# Substitutions in a nanobody against Sphingomonas thymidylate synthase

The site on Sphingomonas thymidylate synthase poses a mixed chemical problem. An exposed strand edge, nonpolar helical side chains and acidic groups lie close together, and any polar group that a binder buries needs a partner to replace the water it loses.

Target sequence: MARADLDTPVRRSTSAATAEIDGQLVALDINKGVCYGLNEVGTRIWGLIDAPMSARAISAILVDEYDVDQATAEEQTLDLILELLAAELAISA

Starting nanobody: QLQLVESGGGLVQAGGSMRLSCAASRNIVDYNMGWHRQAPGKQRELVAKITAMAIIYADSVKGRFTISRDNTKNTVYLQMNSLKVEDTAVYYCAAREPGDDLEYWGQGTQVTVSS

Co-folded model of the target and the binder:
């Protein structure tokens, strides 16, 4: 499984079954047999990767939209991106 | 060094409920916390994970198990309802800081579900 860094663009996989409930994403990874629930910030990131975007670019948007510093945003965004890549809910673009 | 201590395991009848606790030796707000289990003769498997942005469940426990945390008590919980014999395993608490390869594990607690 390829490791992403802050500058690797990623986008949603088209194969994931997803739904949005009360502004939060629920996703099923059919191949690995797990279910994901994203909170508000995670769901915002999911929206941003409708087209290819790097964790660095996502983080800049999050700093503008939330009360978070850039280093924290980068760490948490990359952590989520790596989770989504491992679940095949996102792919490198 | 983060230490994790599980408690709450034991013997329970099928259909019953049990709550596991995992006490951490320090603040866990920035950690990805999870529960794994290992049944005899099987590989350890993820049961549930809670991160800053997501909660993840294995399909086999979805709708029956709930992971939660209380950061004021440095504690993570696994509420297990509608238990099945197949849920019999040693349950381990795990923690990992985002961006770090090091994962911390508790000693495990036995859960035995009898029919």

All structures and binding outcomes here are computed, and none is measured. Residues are numbered sequentially along each chain, not by an antibody scheme.

In the starting model, the binder's CDR2 and adjoining framework pair with the target backbone from G33 to N39, while CDR1 and CDR3 meet the helix carrying target D79. Each candidate is made from the current lead, initially this nanobody, and compared with it. Substitutions carry forward only when a candidate becomes the lead.

## 1. I56N

Binder I56, in CDR2, rests against target V34 and Y36. With asparagine there, predicted affinity falls sharply. No reliable complex emerges, plausibly because a polar amide is a poor replacement for hydrocarbon against these largely nonpolar side chains.

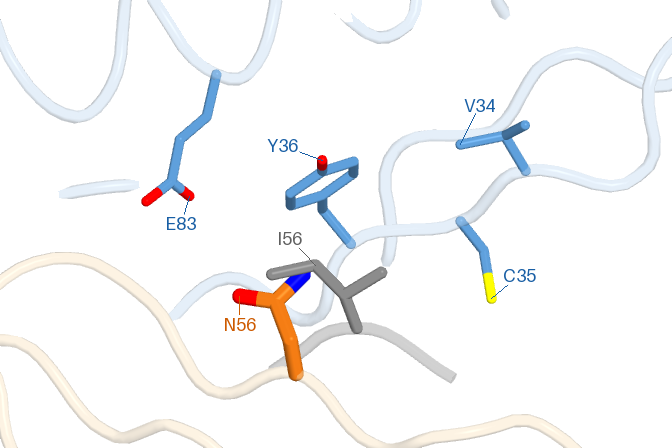
I56N, with the old side chain gray, the new one orange, and target V34, C35, Y36 and E83 blue. Only one of the repeated predictions is pictured each time, with dashes for its possible hydrogen bonds; some don't hold up in repeat predictions, and the text doesn't count them.

## 2. I55G, A58P and P98G

In CDR2, I55 shares a backbone hydrogen bond with target G37, and A58 grazes target G33 and V34; in CDR3, P98 lies against target E75 and D79. The candidate is predicted to bind far worse, and its placement is uncertain. Glycine loosens a backbone and proline can distort a strand, but the individual effects cannot be separated.

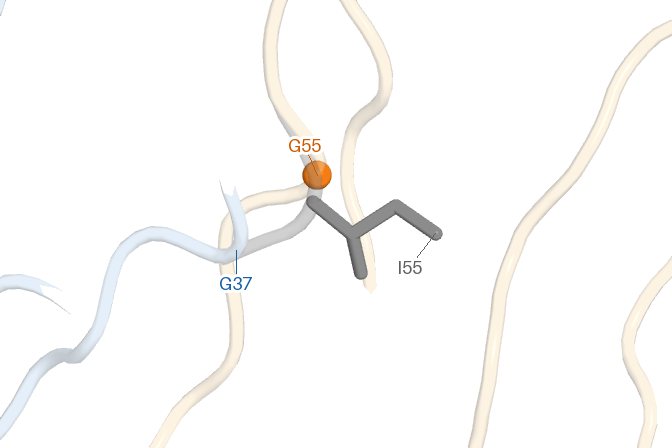
I55G beside target G37.

## 3. Y57R and R96H

Y57 in CDR2 pairs with the backbone of target C35, and R96 in CDR3 forms a salt bridge with target D79. Predicted affinity is essentially unchanged, so the lead stays. R57 keeps the backbone bond, H96 has no stable partner, and binder P98 leaves target E75. The salt bridge appears dispensable here.

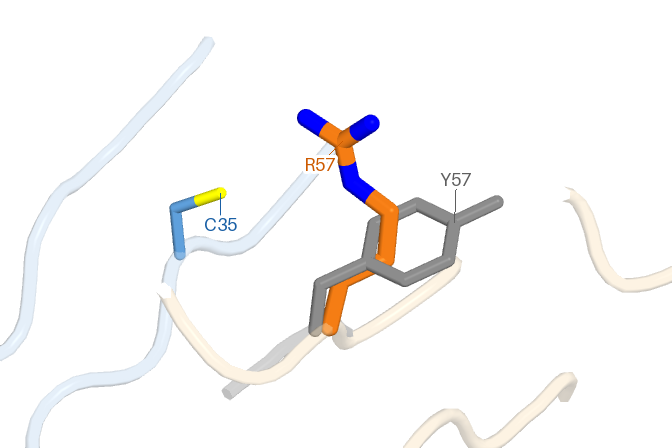
Y57R beside target C35.

## 4. A52K, P98G and G99I

A52 in CDR2 makes a backbone hydrogen bond to target N39. In CDR3, P98 touches target E75 and D79, while G99 has no persistent contact. A large fall in predicted affinity follows, with no dependable pose. Crowding by lysine or a more flexible CDR3 could be responsible, though neither is isolated.

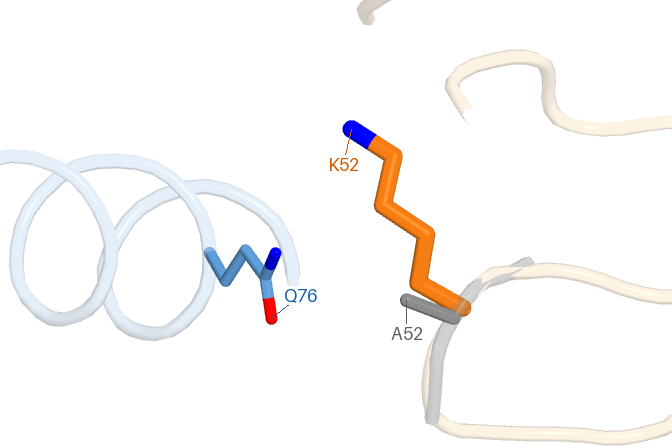
A52K near target Q76.

## 5. I55N

Binder I55 engages target G37 backbone to backbone. The asparagine variant is predicted to bind about as well and is not retained. The bond persists, and binder A54 settles against target L38. Position 55 probably tolerates the substitution that position 56 does not because its contact uses the main chain.

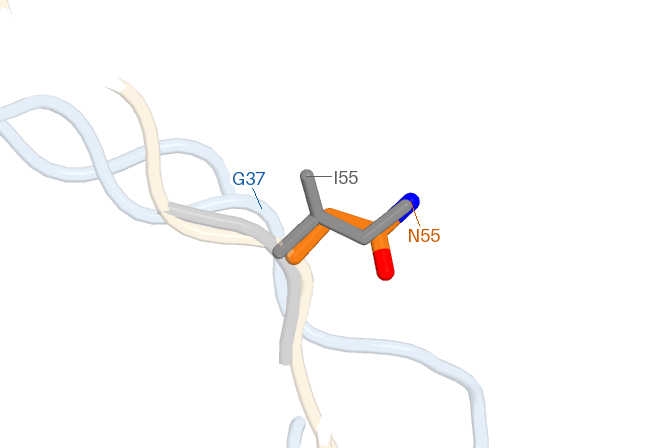
I55N beside target G37.

## 6. Y57A and P98Y

Binder Y57 bonds to the backbone of target C35, and binder P98 meets target E75 and D79. This candidate is predicted to bind better and becomes the current lead. A57 preserves the bond, Y98 adds contact with target Q76, and binder R96 gains a salt bridge to target E83. Broader coverage of the helix may explain the gain, although either substitution could contribute.

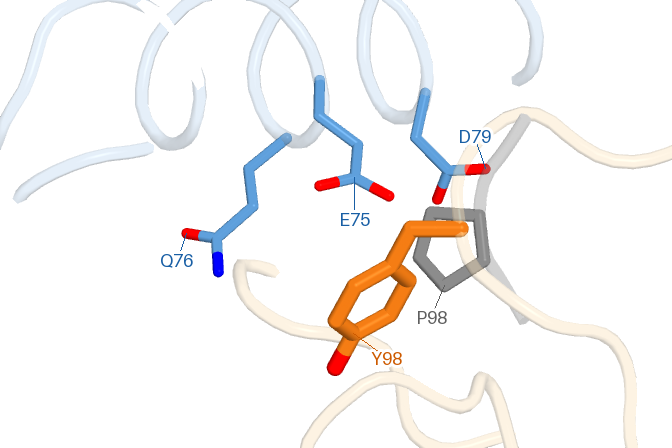
P98Y with target E75, Q76 and D79.

## 7. M53G, A57Y and Y98P

M53 in CDR2 bonds to the backbone of target N39 and nestles among target V41, G42, I45, Q76 and L80. The other substitutions revert binder A57, paired with target C35, and binder Y98, against target E75, Q76 and D79. Predicted affinity falls steeply, leaving no well-defined complex. Emptying the pocket around M53 is a likely cause, confounded by the reversions.

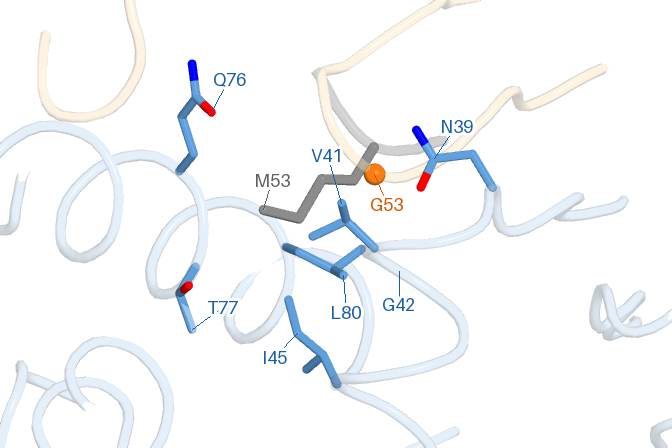
M53G amid target N39, V41, G42, I45, Q76 and L80.

## 8. N32Y and A58S

N32 in CDR1 hydrogen-bonds to target D79, while binder A58 brushes target G33 and V34. The pair is predicted to bind much worse. Y32 touches D79 without that bond, S58 remains peripheral, and binder R96 loses its bridge to target E83. Covering a carboxylate while removing its polar partner may be costly, though serine could share the responsibility.

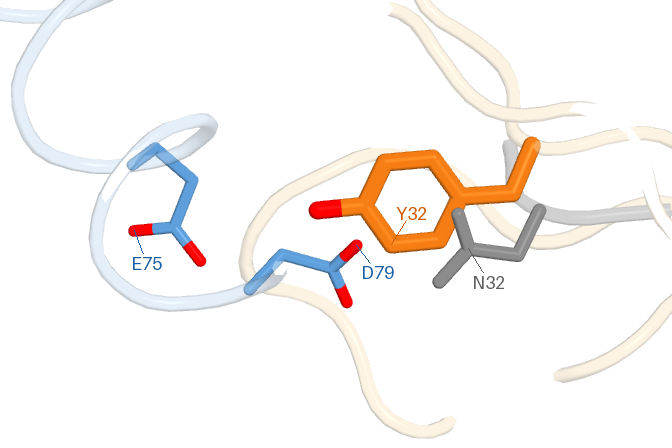
N32Y with target E75 and D79.

## 9. N32K

Binder N32, the hydrogen-bond partner of target D79, now changes alone. Predicted affinity holds level, and the lead is kept. K32 forms a salt bridge with D79, but binder R96 loses its bridges to target D79 and E83, and binder M53 trades target G42 for T77. The new ion pair seems merely to replace existing ones.

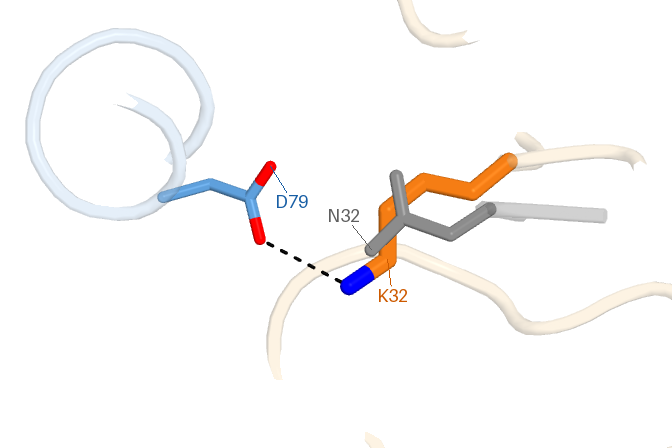
N32K beside target D79.

## 10. M53G

Binder M53 occupies the pocket lined by target V41, G42, I45, Q76 and L80. Removing just this side chain makes predicted affinity fall sharply. G53 retains the backbone bond to target N39, and binder A54 meets target L38, but the pocket contacts vanish. Burial of this side chain therefore appears to be a major contribution.

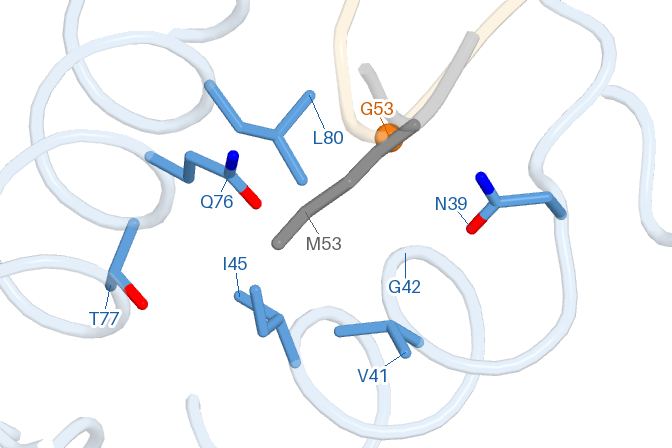
M53G with target N39, V41, G42, I45, Q76 and L80.

## 11. A58Q

Binder A58 only skims target G33 and V34. Glutamine makes no appreciable difference to predicted binding and is not carried forward. Its contact is equally slight, suggesting that the added atoms stay outside the interface.

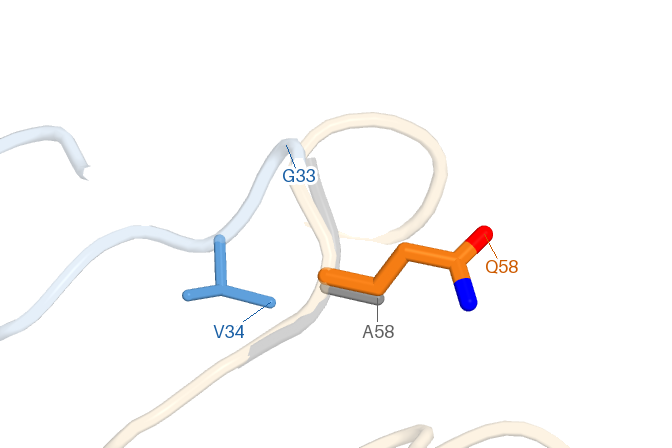
A58Q near target G33 and V34.

## 12. A54T

A54 in CDR2 sits just within reach of target G37, L38 and L80. With threonine, the nanobody is predicted to bind far worse. T54 presses on L38 and binder I56 reaches target E83, while binder R96 loses its bridge to E83. A branched side chain may shift the loop in this narrow space, so added contact need not mean better fit.

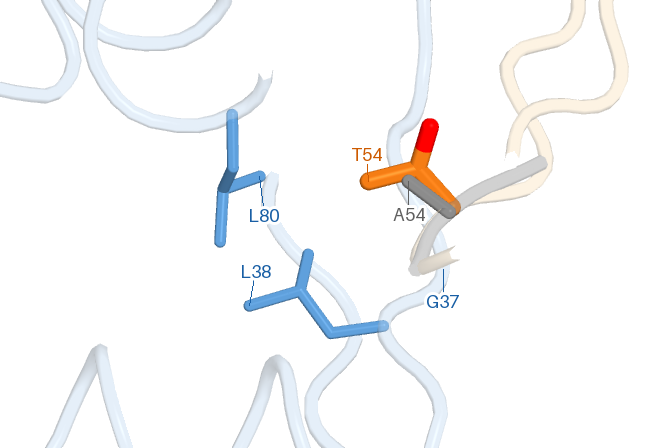
A54T with target G37, L38 and L80.

## 13. G99V

G99 in CDR3 makes only glancing contact with target D79. Predicted affinity rises with valine, and this candidate becomes the current lead. V99 lies against target E75, L78 and D79 and makes a backbone hydrogen bond to D79, while binder D101 gains a salt bridge with target R3. Valine probably adds nonpolar burial and restrains the loop.

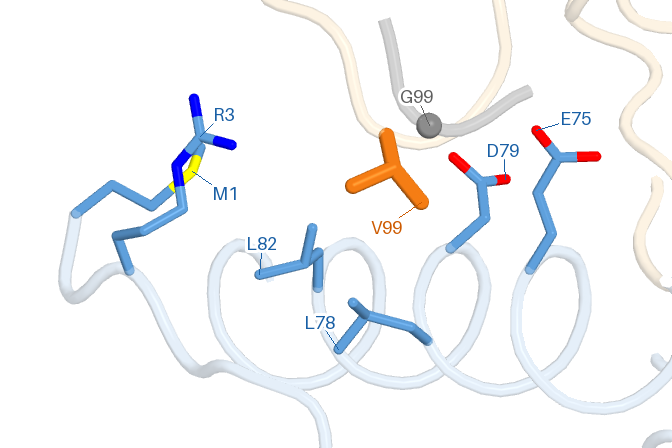
G99V with target R3, E75, L78, D79 and L82.

## 14. I55L

Binder I55 holds target G37 through its main chain. Leucine leaves predicted affinity about where it is, and the lead stands. The same bond forms, again suggesting that side-chain identity matters little among isoleucine, asparagine and leucine.

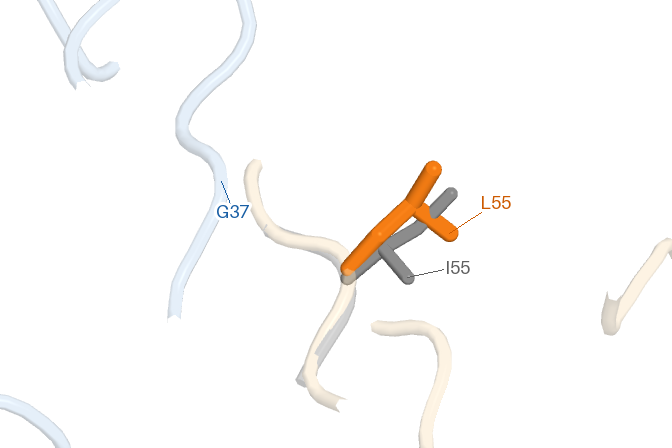
I55L beside target G37.

## 15. A54V and Y98K

Binder A54 lightly touches target G37 and L38, and binder Y98 covers target E75, Q76 and D79. The result is a large drop in predicted affinity. V54 contacts L38, while K98 keeps only E75 and forms no salt bridge. Binder R96 and V99 lose their polar bonds to D79, and V99 leaves E75. Branching at position 54 may again interfere, as may losing the aromatic ring.

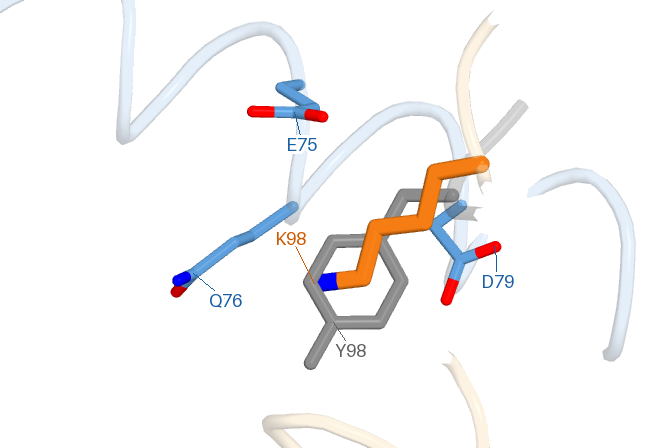
Y98K with target E75, Q76 and D79.

## 16. T51I, A57L and V99Y

T51 in CDR2 grazes target D79, binder A57 pairs with target C35, and binder V99 contacts target E75, L78 and D79. The candidate is predicted to bind worse. I51 gains target L80 and E83, and L57 keeps its backbone bond, but Y99 retains only E75. Salt bridges from binder R96 to target D79 and binder D101 to target R3 disappear. Tyrosine may be too large for valine's niche, although its effect is not isolated.

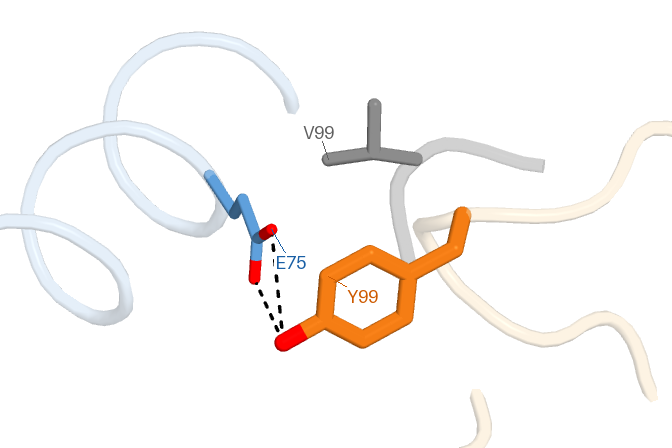
V99Y near target E75, with the old binder superimposed on the new pose.

## 17. M53Y, R96G and Y98P

Binder M53 fills the helical pocket, binder R96 bridges to target D79 and E83, and binder Y98 covers target E75, Q76 and D79. Predicted affinity rises, and all three substitutions enter the current lead. Y53 and P98 keep their predecessors' partners, whereas G96 makes no lasting contact. Binder V99 leaves target E75, and binder D101 loses its bridge to target R3. Binder D30 also no longer sits close to the like-charged E75. Reduced repulsion or fuller pocket occupancy could explain the gain, but the contacts do not settle which.

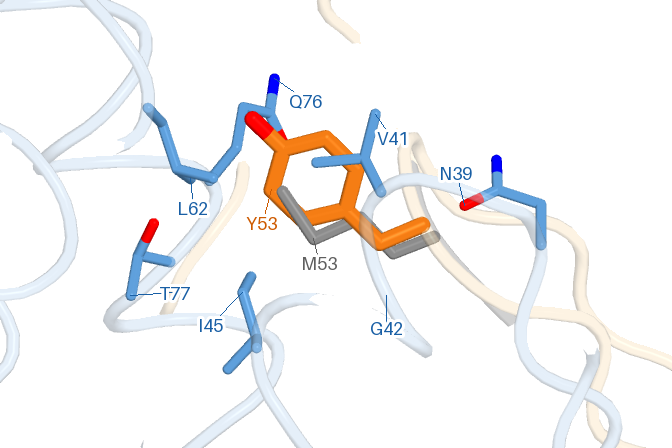
M53Y amid target N39, V41, G42, I45, L62, Q76 and T77.

## The resulting design and what the predictions favor

Candidate 17 is the best overall and is predicted to bind far better than the start, with a confidently modelled interface. It carries M53Y, Y57A, R96G and G99V, with position 98 back at proline.

Final sequence: QLQLVESGGGLVQAGGSMRLSCAASRNIVDYNMGWHRQAPGKQRELVAKITAYAIIAADSVKGRFTISRDNTKNTVYLQMNSLKVEDTAVYYCAAGEPVDDLEYWGQGTQVTVSS

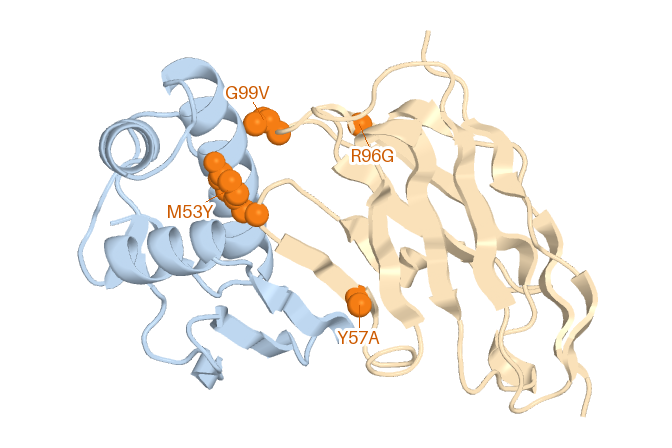
The final complex, with the target pale blue, the binder pale orange, and side chains that differ from the start as orange spheres.

The predictions favor a binder whose backbone at 53, 55, 57 and 59 pairs with target N39, G37, C35 and G33. Along this segment, binder position 53 needs a large pocket-filling side chain such as methionine or tyrosine, 56 a nonpolar one against target V34 and Y36, and 54 a small one. Positions 55, 57 and 58 are more permissive.

At the acidic helix, the models favor a hydrogen-bond donor at binder 32 for target D79, proline or tyrosine at 98, and compact, nonpolar valine at 99. Binder K49 keeps its salt bridge to target E83 but is never varied, while the R96 bridges are expendable.

The predictions argue most directly against emptying the pocket at 53, placing a polar amide at 56, or branching at 54. Tyrosine at 32 or 99, glycine at 55, proline at 58, and glycine or lysine at 98 also warrant caution, though each appears only alongside other substitutions.